The target is a bacterial acetyltransferase.

Target sequence: MSVIDEKLQRFENIIFSDVDSKVNATIEEADRYKENALSEHHEQIMDKYFDYEIKGCFEDLFQHESLDGMNFVLSMGDISIREKLYRKIVNKGGIIPTLIHPTAIVSKRAQIGNGVMILPQSIVQADAKIGDNTVITMNSTVSHASMIGCHCFISGHCIIGAYVEIEDRVHIGQGVTIVSGAVNIIGENSVLGAGSVLRNDIKPNSIYLGNPARFVKRNE

Starting nanobody, numbered sequentially along the chain: QVQLQESGGGLVQAGGSLRLSCAASGSISDDYRVGWYRQAPGKQRELVAHSWMSDYTNYADSVKGRFTISRDNAKNTVYLQMNSLKPEDTAVYYCNAKDFGRSGERDNYWGQGTQVTVSS

Predicted complex (target, then binder):
Amino acid sequence: MSVIDEKLQRFENIIFSDVDSKVNATIEEADRYKENALSEHHEQIMDKYFDYEIKGCFEDLFQHESLDGMNFVLSMGDISIREKLYRKIVNKGGIIPTLIHPTAIVSKRAQIGNGVMILPQSIVQADAKIGDNTVITMNSTVSHASMIGCHCFISGHCIIGAYVEIEDRVHIGQGVTIVSGAVNIIGENSVLGAGSVLRNDIKPNSIYLGNPARFVKRNE
Amino acid sequence: QVQLQESGGGLVQAGGSLRLSCAASGSISDDYRVGWYRQAPGKQRELVAHSWMSDYTNYADSVKGRFTISRDNAKNTVYLQMNSLKPEDTAVYYCNAKDFGRSGERDNYWGQGTQVTVSS
Repeated sequence: MSVIDEKLQRFENIIFSDVDSKVNATIEEADRYKENALSEHHEQIMDKYFDYEIKGCFEDLFQHESLDGMNFVLSMGDISIREKLYRKIVNKGGIIPTLIHPTAIVSKRAQIGNGVMILPQSIVQADAKIGDNTVITMNSTVSHASMIGCHCFISGHCIIGAYVEIEDRVHIGQGVTIVSGAVNIIGENSVLGAGSVLRNDIKPNSIYLGNPARFVKRNE
Repeated sequence: QVQLQESGGGLVQAGGSLRLSCAASGSISDDYRVGWYRQAPGKQRELVAHSWMSDYTNYADSVKGRFTISRDNAKNTVYLQMNSLKPEDTAVYYCNAKDFGRSGERDNYWGQGTQVTVSS
């Protein structure tokens, strides 16, 4: 908490991205950052959201040739929107810092990428790897030596077993259990529905649900 | 920037062995996840094996105990040793190198593929 506040106090132009429901979902955790918000839709811009001034929309932002020297926090949870914005911002030289809540327990042996968010009371064990722009929401565990790709969203109260590979753009629903020794890989662009218990691999572009989790349909 | 070139494919009888090679025209660091995928006609590309940080390997269930992935960093080369080959192993095999955990302009590289045909 204080370490994050100290780092971000030097950046006057940290910009939140979406004042709709997704900006609302993460502002409580970002309220220590003295920064301005942006709206995805210019016509829907509020003057303020909580105590943050809304500076414009992403269309205005991306008219700049360079975002060098600017820091951003992506507060939305939609994976496709997070990935799109992350890539645009970084390609133009913008910085998206990693934010780790002080109550999270992150092993010194873990490798944490850029623009990662690790929310309260989450655990990241030894030799785990977390890819860029991935969000691990509150009270979730990434067991040892598991590798999570980029642009993933791990909902609250999940247990990700050891030695599991989760590829890019995977959404793990709330209260999911991924069983150690039974799961090796969760394929890219897949969804594991809330409350599921996974005991086998997931192919790419798939939606699984249940206990035991079963294929429901393609994720298009 | 990395370019990948596979070799070692061909025709082999069931129960036989082949060794695929993938030469990289650029340094692949230990941070790269390297692997082999395969695609049979009319099917989606599927994982065969991954290797990461020299200690981590992952195999598709259908090839466990028969296939071995390895890496020679000095030669910038990735290998797939395929033993006890079956007709269902027939596919085009692709080499892959991914800068795992990084999202950038060029974070994923594929070779052109090499055909493996296993006759019954």

Every structure and outcome here was computed by a prediction model, and none was measured at the bench.

## Round 1: positions 33 and 103

Arg33→Lys/Ser103→Gly left the nanobody far behind the starting design in the prediction. Arg33 in CDR1 had formed salt bridges with the target's Glu165 and Glu167, while Ser103 in CDR3 had hydrogen-bonded to its Arg87 and His151. The variant could not be placed reliably. Lysine may span two carboxylates less well, and glycine has no hydroxyl, so either change could have been responsible.

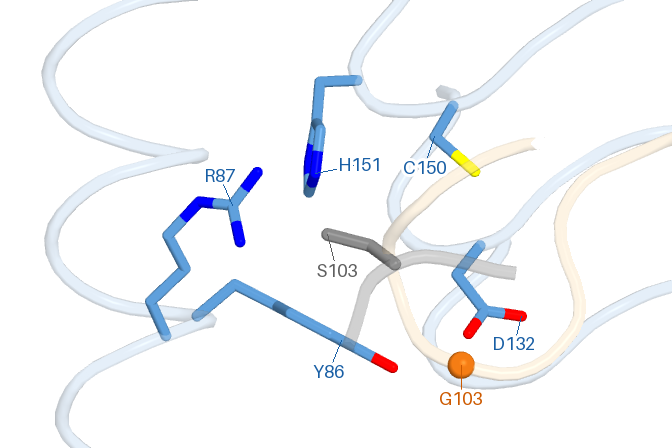
Ser103→Gly, with the old side chain in gray, the new residue in orange, and target residues including Arg87, Asp132 and His151 in blue. Only one of the repeated predictions is pictured each time, with dashes for its possible hydrogen bonds; the description keeps to bonds found in a majority of the models.

## Round 2: positions 101 and 107

With Gly101→Leu/Asp107→Tyr, computed binding went up, and this became the best design so far. Leu101 in CDR3 kept glycine's backbone hydrogen bond to the target's Asp132 and added packing against Gln111, Lys129 and Ile130. Asp107 had only grazed the target's Arg87, and Tyr107 found no lasting partner. Leucine therefore seems the likelier contributor, although neither change was tested alone.

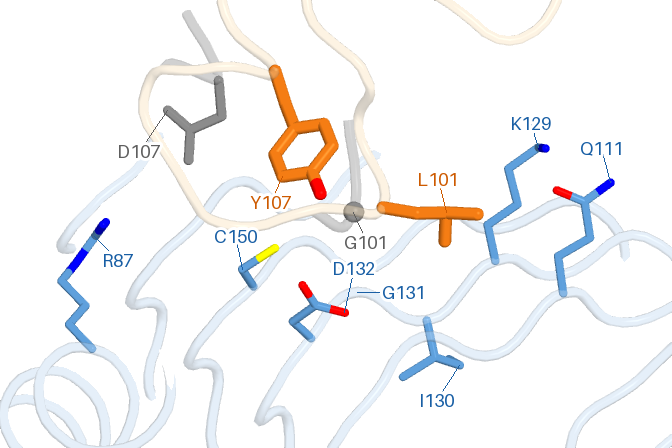
Gly101→Leu/Asp107→Tyr, with target residues Arg87, Gln111, Lys129, Ile130 and Asp132.

## Round 3: positions 102 and 103

Arg102→Trp/Ser103→Ala left computed binding essentially unchanged and was not carried forward. Position 102 traded a salt bridge with the target's Asp132 for packing on Gly113. Ala103 lost serine's hydrogen bonds to the target's Arg87 and His151 but kept the backbone bond to Asp132. New packing may have offset the polar losses.

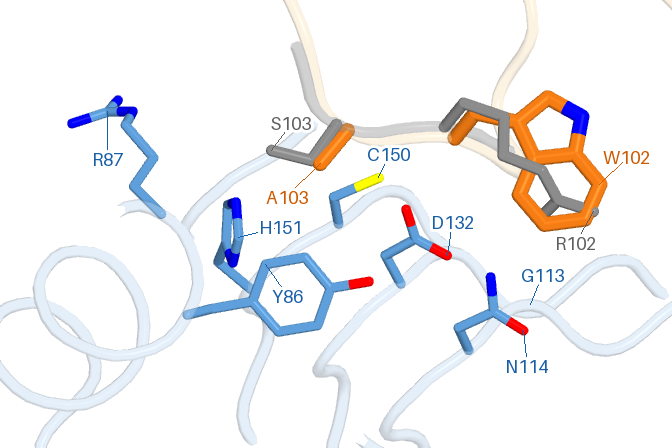
Arg102→Trp/Ser103→Ala, with the target's Arg87, Gly113, Asp132 and His151.

## Round 4: positions 31 and 101

Asp31→Tyr/Leu101→Phe was expected to give a much weaker binder than the round 2 design. Position 31 stayed at the fringe of the interface. Phe101 still reached the target's Gln111 and Lys129, but swapped Ile130 for Ile112 and lost the backbone bond to Asp132. The ring may have been too bulky to let the loop settle.

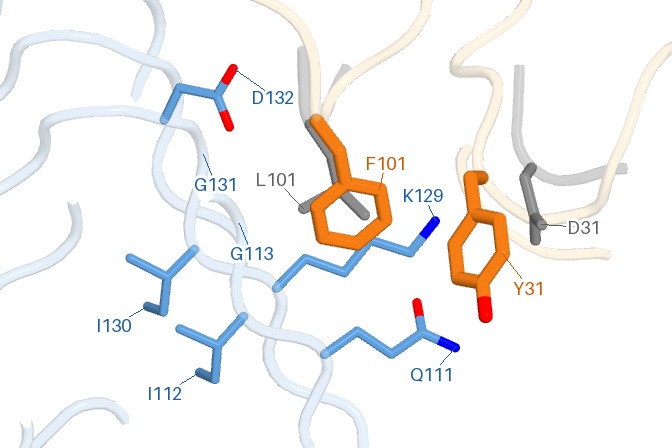
Asp31→Tyr/Leu101→Phe, with target residues Gln111, Ile112, Lys129 and Asp132.

## Round 5: positions 101 and 102

After Leu101→Ser/Arg102→Tyr, computed binding dropped steeply. No dependable binding mode emerged, so the new contacts could not be read. The pair removed both the leucine that lay against the target's Gln111, Lys129 and Ile130 and the charge that paired with Asp132, plausibly too much for one loop to lose.

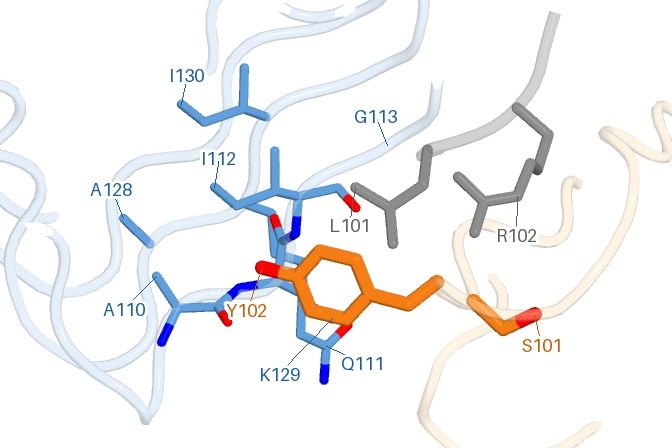
Leu101→Ser/Arg102→Tyr laid onto the earlier design's pose, with the target's Gln111, Lys129 and Ile130.

## Round 6: positions 58 and 100

Asn58→Lys/Phe100→Trp came out far behind in the prediction. Where Asn58 in CDR2 had hardly engaged, lysine hydrogen-bonded to the target's Asn184 and the backbone of Tyr163. Trp100 kept phenylalanine's packing on the target's Met147, Ile148, Gly149 and Glu165 and extended to Lys129 and Glu167, while the binder's Leu101 lost touch with Lys129. These mostly richer contacts do not explain the drop.

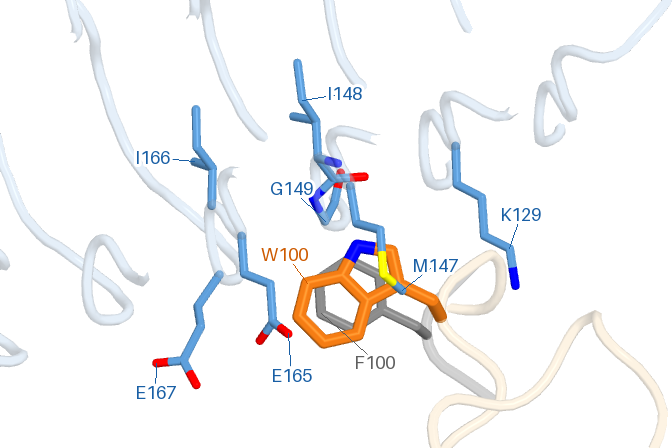
Phe100→Trp, with the target's Lys129, Met147, Ile148 and Glu165.

## Round 7: positions 52 and 100

Trp52→Ile/Phe100→Leu lowered computed binding. Trp52 in CDR2 had rested on the target's Lys129 and Met147, whereas isoleucine met Glu165 instead. Leu100 retained only Met147 among phenylalanine's target partners, and the nanobody shifted. The smaller aliphatic side chains probably could not cover the surface the two rings had shared.

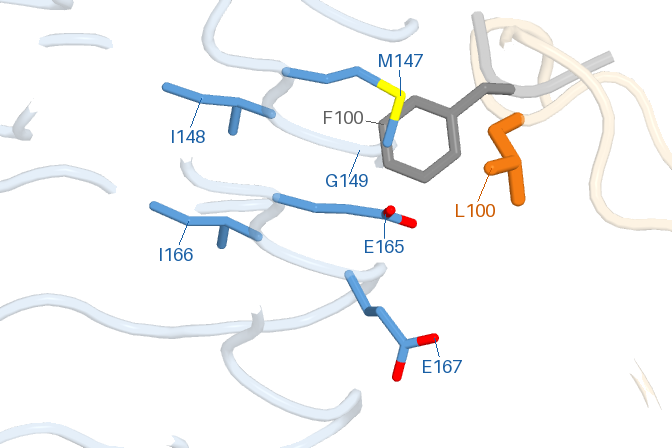
Phe100→Leu, with target residues Met147, Ile148, Gly149 and Glu165.

## Round 8: positions 56 and 102

The Tyr56→Arg/Arg102→Leu variant was predicted to bind far more weakly. Tyr56 in CDR2 had leaned on the target's Met147, and Arg102 had paired with its Asp132. Putting charge at a nonpolar contact while removing it from a salt bridge could have hurt at both sites, but the modelled complex was too uncertain to tell.

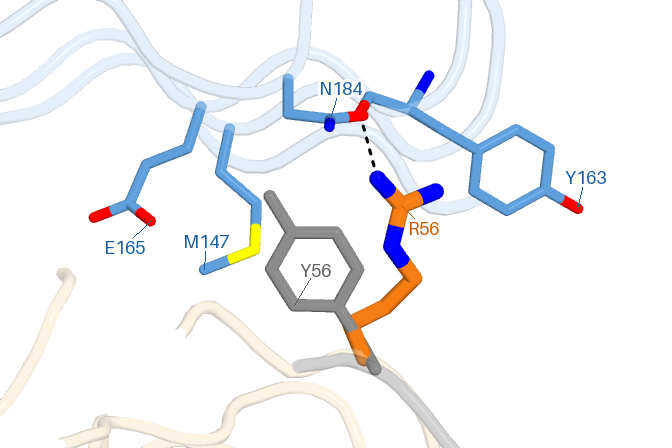
Tyr56→Arg, with the target's Met147, Tyr163, Glu165 and Asn184.

## Round 9: positions 52 and 100

Trp52→Lys/Phe100→Trp fell behind the round 2 design in the prediction. Lys52 left the target's Lys129 and Met147 for Glu165 and the backbone of Asn184. Trp100 covered the two vacated residues but lacked phenylalanine's contacts with the target's Ile148, Gly149 and Glu165. One large ring apparently could not do the work of two.

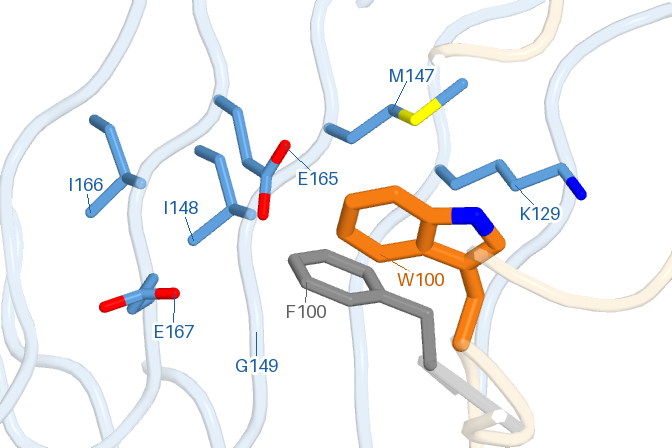
Phe100→Trp, with target residues Lys129, Met147, Gly149 and Glu165.

## Round 10: positions 52 and 56

With Trp52→Arg/Tyr56→Phe, computed binding went down. Both positions came off the target's Met147: Arg52 merely brushed Glu165, and Phe56 moved onto Ile185. The nanobody sat differently, and its Arg33 lost the salt bridge to the target's Glu165. This suggests that the original aromatic pair helped set the orientation.

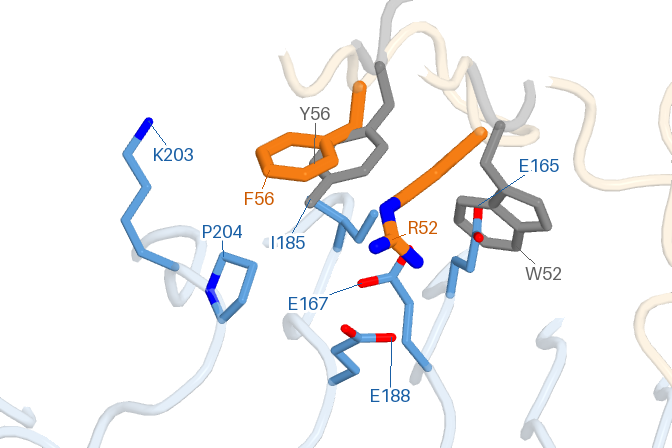
Trp52→Arg/Tyr56→Phe, with the old binder laid onto the new pose and the target's Glu165, Glu167 and Ile185 drawn.

## Round 11: positions 102 and 103

Arg102→Ser/Ser103→Gly produced a large fall in computed binding. Ser102 could not replace the salt bridge to the target's Asp132. Gly103 made backbone hydrogen bonds to the target's Arg87, Asp132 and His151, but the packing against Cys150 and His151 was gone. Since tryptophan and alanine had been tolerated here, lost bulk or a floppier loop seems a likelier cause than lost charge alone.

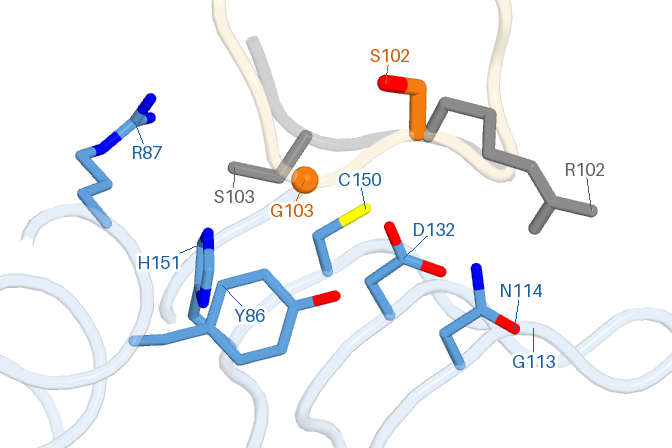
Arg102→Ser/Ser103→Gly, with target residues Arg87, Asp132, Cys150 and His151.

## Round 12: positions 52 and 104

Trp52→Phe/Gly104→Asp was expected to make a weaker binder. The smaller ring held the target's Met147 but no longer reached Lys129. Gly104 had skimmed the target's Arg87, while Asp104 made no stable contact, and the neighbouring Ser103 lost its side-chain hydrogen bonds, though its backbone gained one to Arg87. Either reduced packing or a disturbed CDR3 could account for the result.

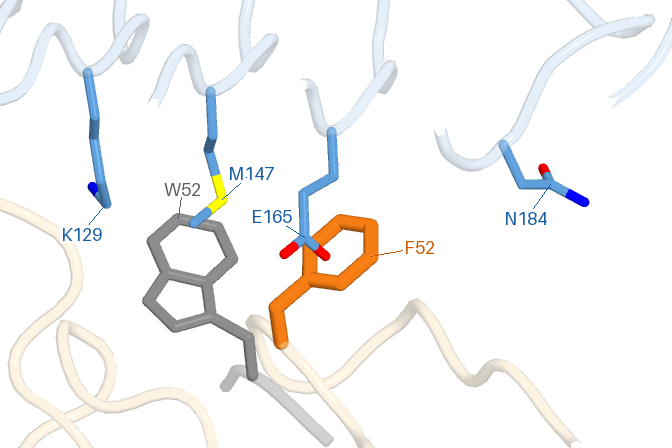
Trp52→Phe, with the target's Lys129, Met147, Glu165 and Asn184.

## Round 13: positions 102 and 104

Arg102→Trp/Gly104→Val came out far behind in the prediction, with no convincing placement on the target. Tryptophan removed the salt bridge to the target's Asp132, but that had been tolerated alongside Ala103 in round 3. Suspicion therefore falls on valine, which may have prevented a loop conformation that glycine allowed.

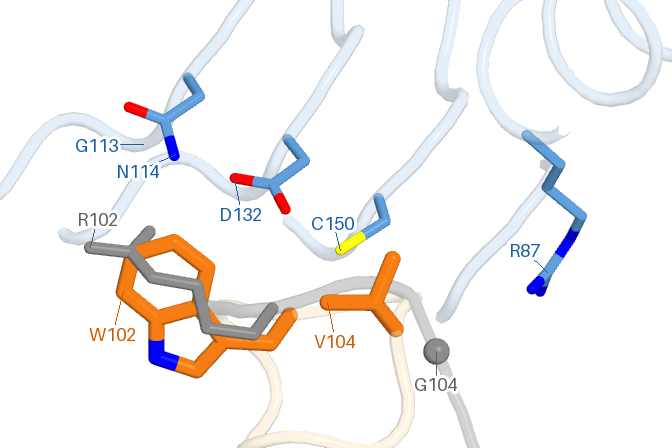
Arg102→Trp/Gly104→Val, with target residues Arg87, Gly113 and Asp132.

## Round 14: positions 53 and 58

Met53→Gly/Asn58→Met came out ahead of the round 2 design in the prediction and replaced it as the best design so far. Position 53 had no persistent target contact before or after. Met58 packed against the target's Ile185, which asparagine had scarcely reached, and the binder's Tyr56 gained a hydrogen bond to Glu165. A nonpolar partner for Ile185 makes chemical sense, though glycine may also have helped CDR2 adjust.

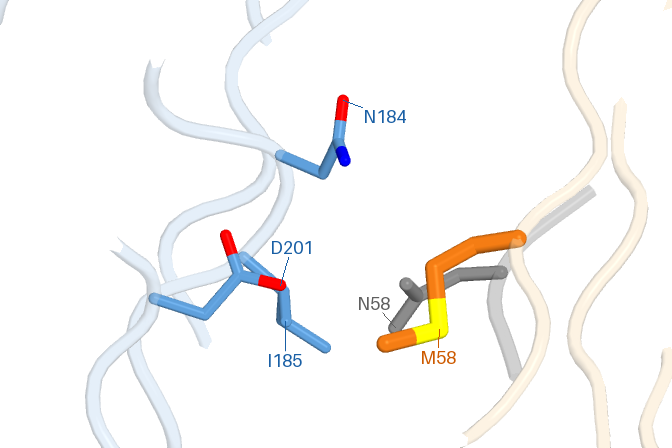
Asn58→Met, with the target's Asn184, Ile185 and Asp201.

## Round 15: positions 100 and 101

Phe100→Ala/Leu101→Ser sent computed binding far below that of the round 14 design. Phe100 had covered the target's Met147 to Gly149 and Glu165, and Leu101 its Lys129 and Ile130. With both cut back, the model found no trustworthy arrangement, consistent with this pair being the hydrophobic anchor of CDR3.

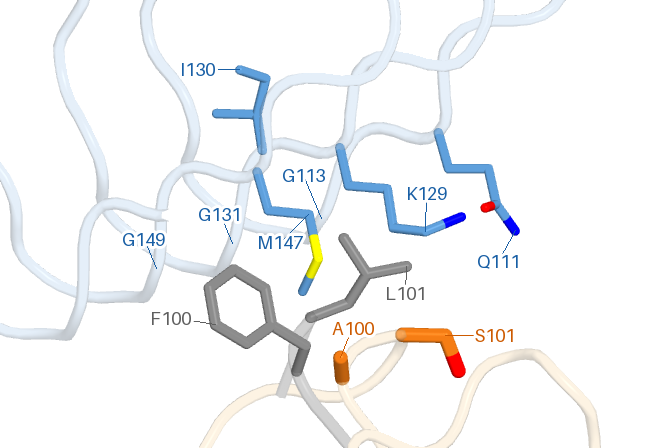
Phe100→Ala/Leu101→Ser laid onto the earlier design's pose, with the target's Lys129, Ile130, Met147 and Gly149.

## Round 16: positions 58 and 101

Met58→Ile/Leu101→Ile was expected to give a stronger binder than the round 14 design, and both changes were kept. Ile58 held the target's Ile185 and added Glu165 and Asn184. Ile101 preserved the backbone bond to the target's Asp132 and spread its packing from Lys129 and Ile130 to Gln111 and Gly131. The binder's Tyr56 exchanged its hydrogen bond to Glu165 for packing on the target's Tyr163. Branching near the backbone may fit these surfaces more snugly, though the two contributions cannot be separated.

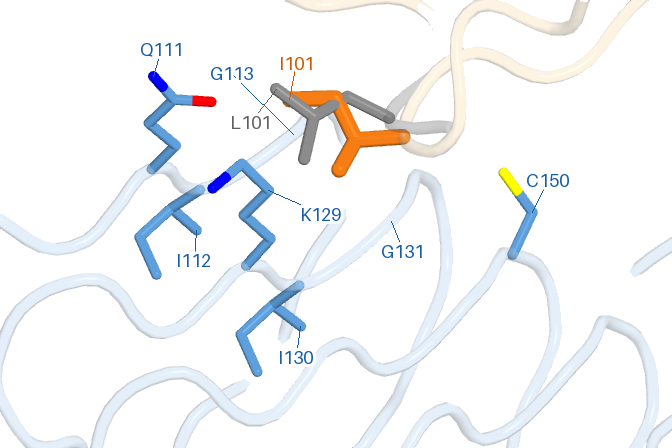
Leu101→Ile, with target residues Gln111, Lys129, Ile130 and Gly131.

## The resulting design

The round 16 design was the best overall, far ahead of the start in the prediction and with a confidently modelled interface. It carried Met53→Gly/Asn58→Ile/Gly101→Ile/Asp107→Tyr.

Final sequence: QVQLQESGGGLVQAGGSLRLSCAASGSISDDYRVGWYRQAPGKQRELVAHSWGSDYTIYADSVKGRFTISRDNAKNTVYLQMNSLKPEDTAVYYCNAKDFIRSGERYNYWGQGTQVTVSS

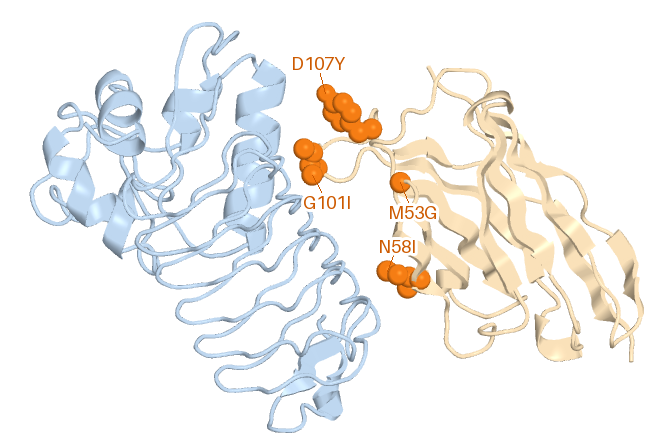
The whole final complex, with the target in pale blue, the binder in pale orange and side chains that differ from the start as orange spheres.

## What this target wants

The predictions favor aromatic binder residues around the target's Met147, namely Trp52, Tyr56 and Phe100, flanked by medium-sized aliphatic ones. Isoleucine served best on both flanks: at 58 against the target's Ile185, and at 101 along its Lys129 to Gly131, with the backbone bond to Asp132 intact.

The favored designs also matched the target's acidic residues, with the binder's Arg33 on Glu165 and Glu167, His50 on Glu165, Lys98 on Asp168 and Arg102 on Asp132. His50 and Lys98 were never varied, and Trp102 with Ala103 was an even trade. Binder position 103 appears to suit a small side chain, and 104 glycine.

The predictions argue against replacing the binder's three interface aromatics, and against serine or phenylalanine at 101, glycine at 103, and aspartate or valine at 104. Because every change came paired with another, these preferences for individual positions remain inferences.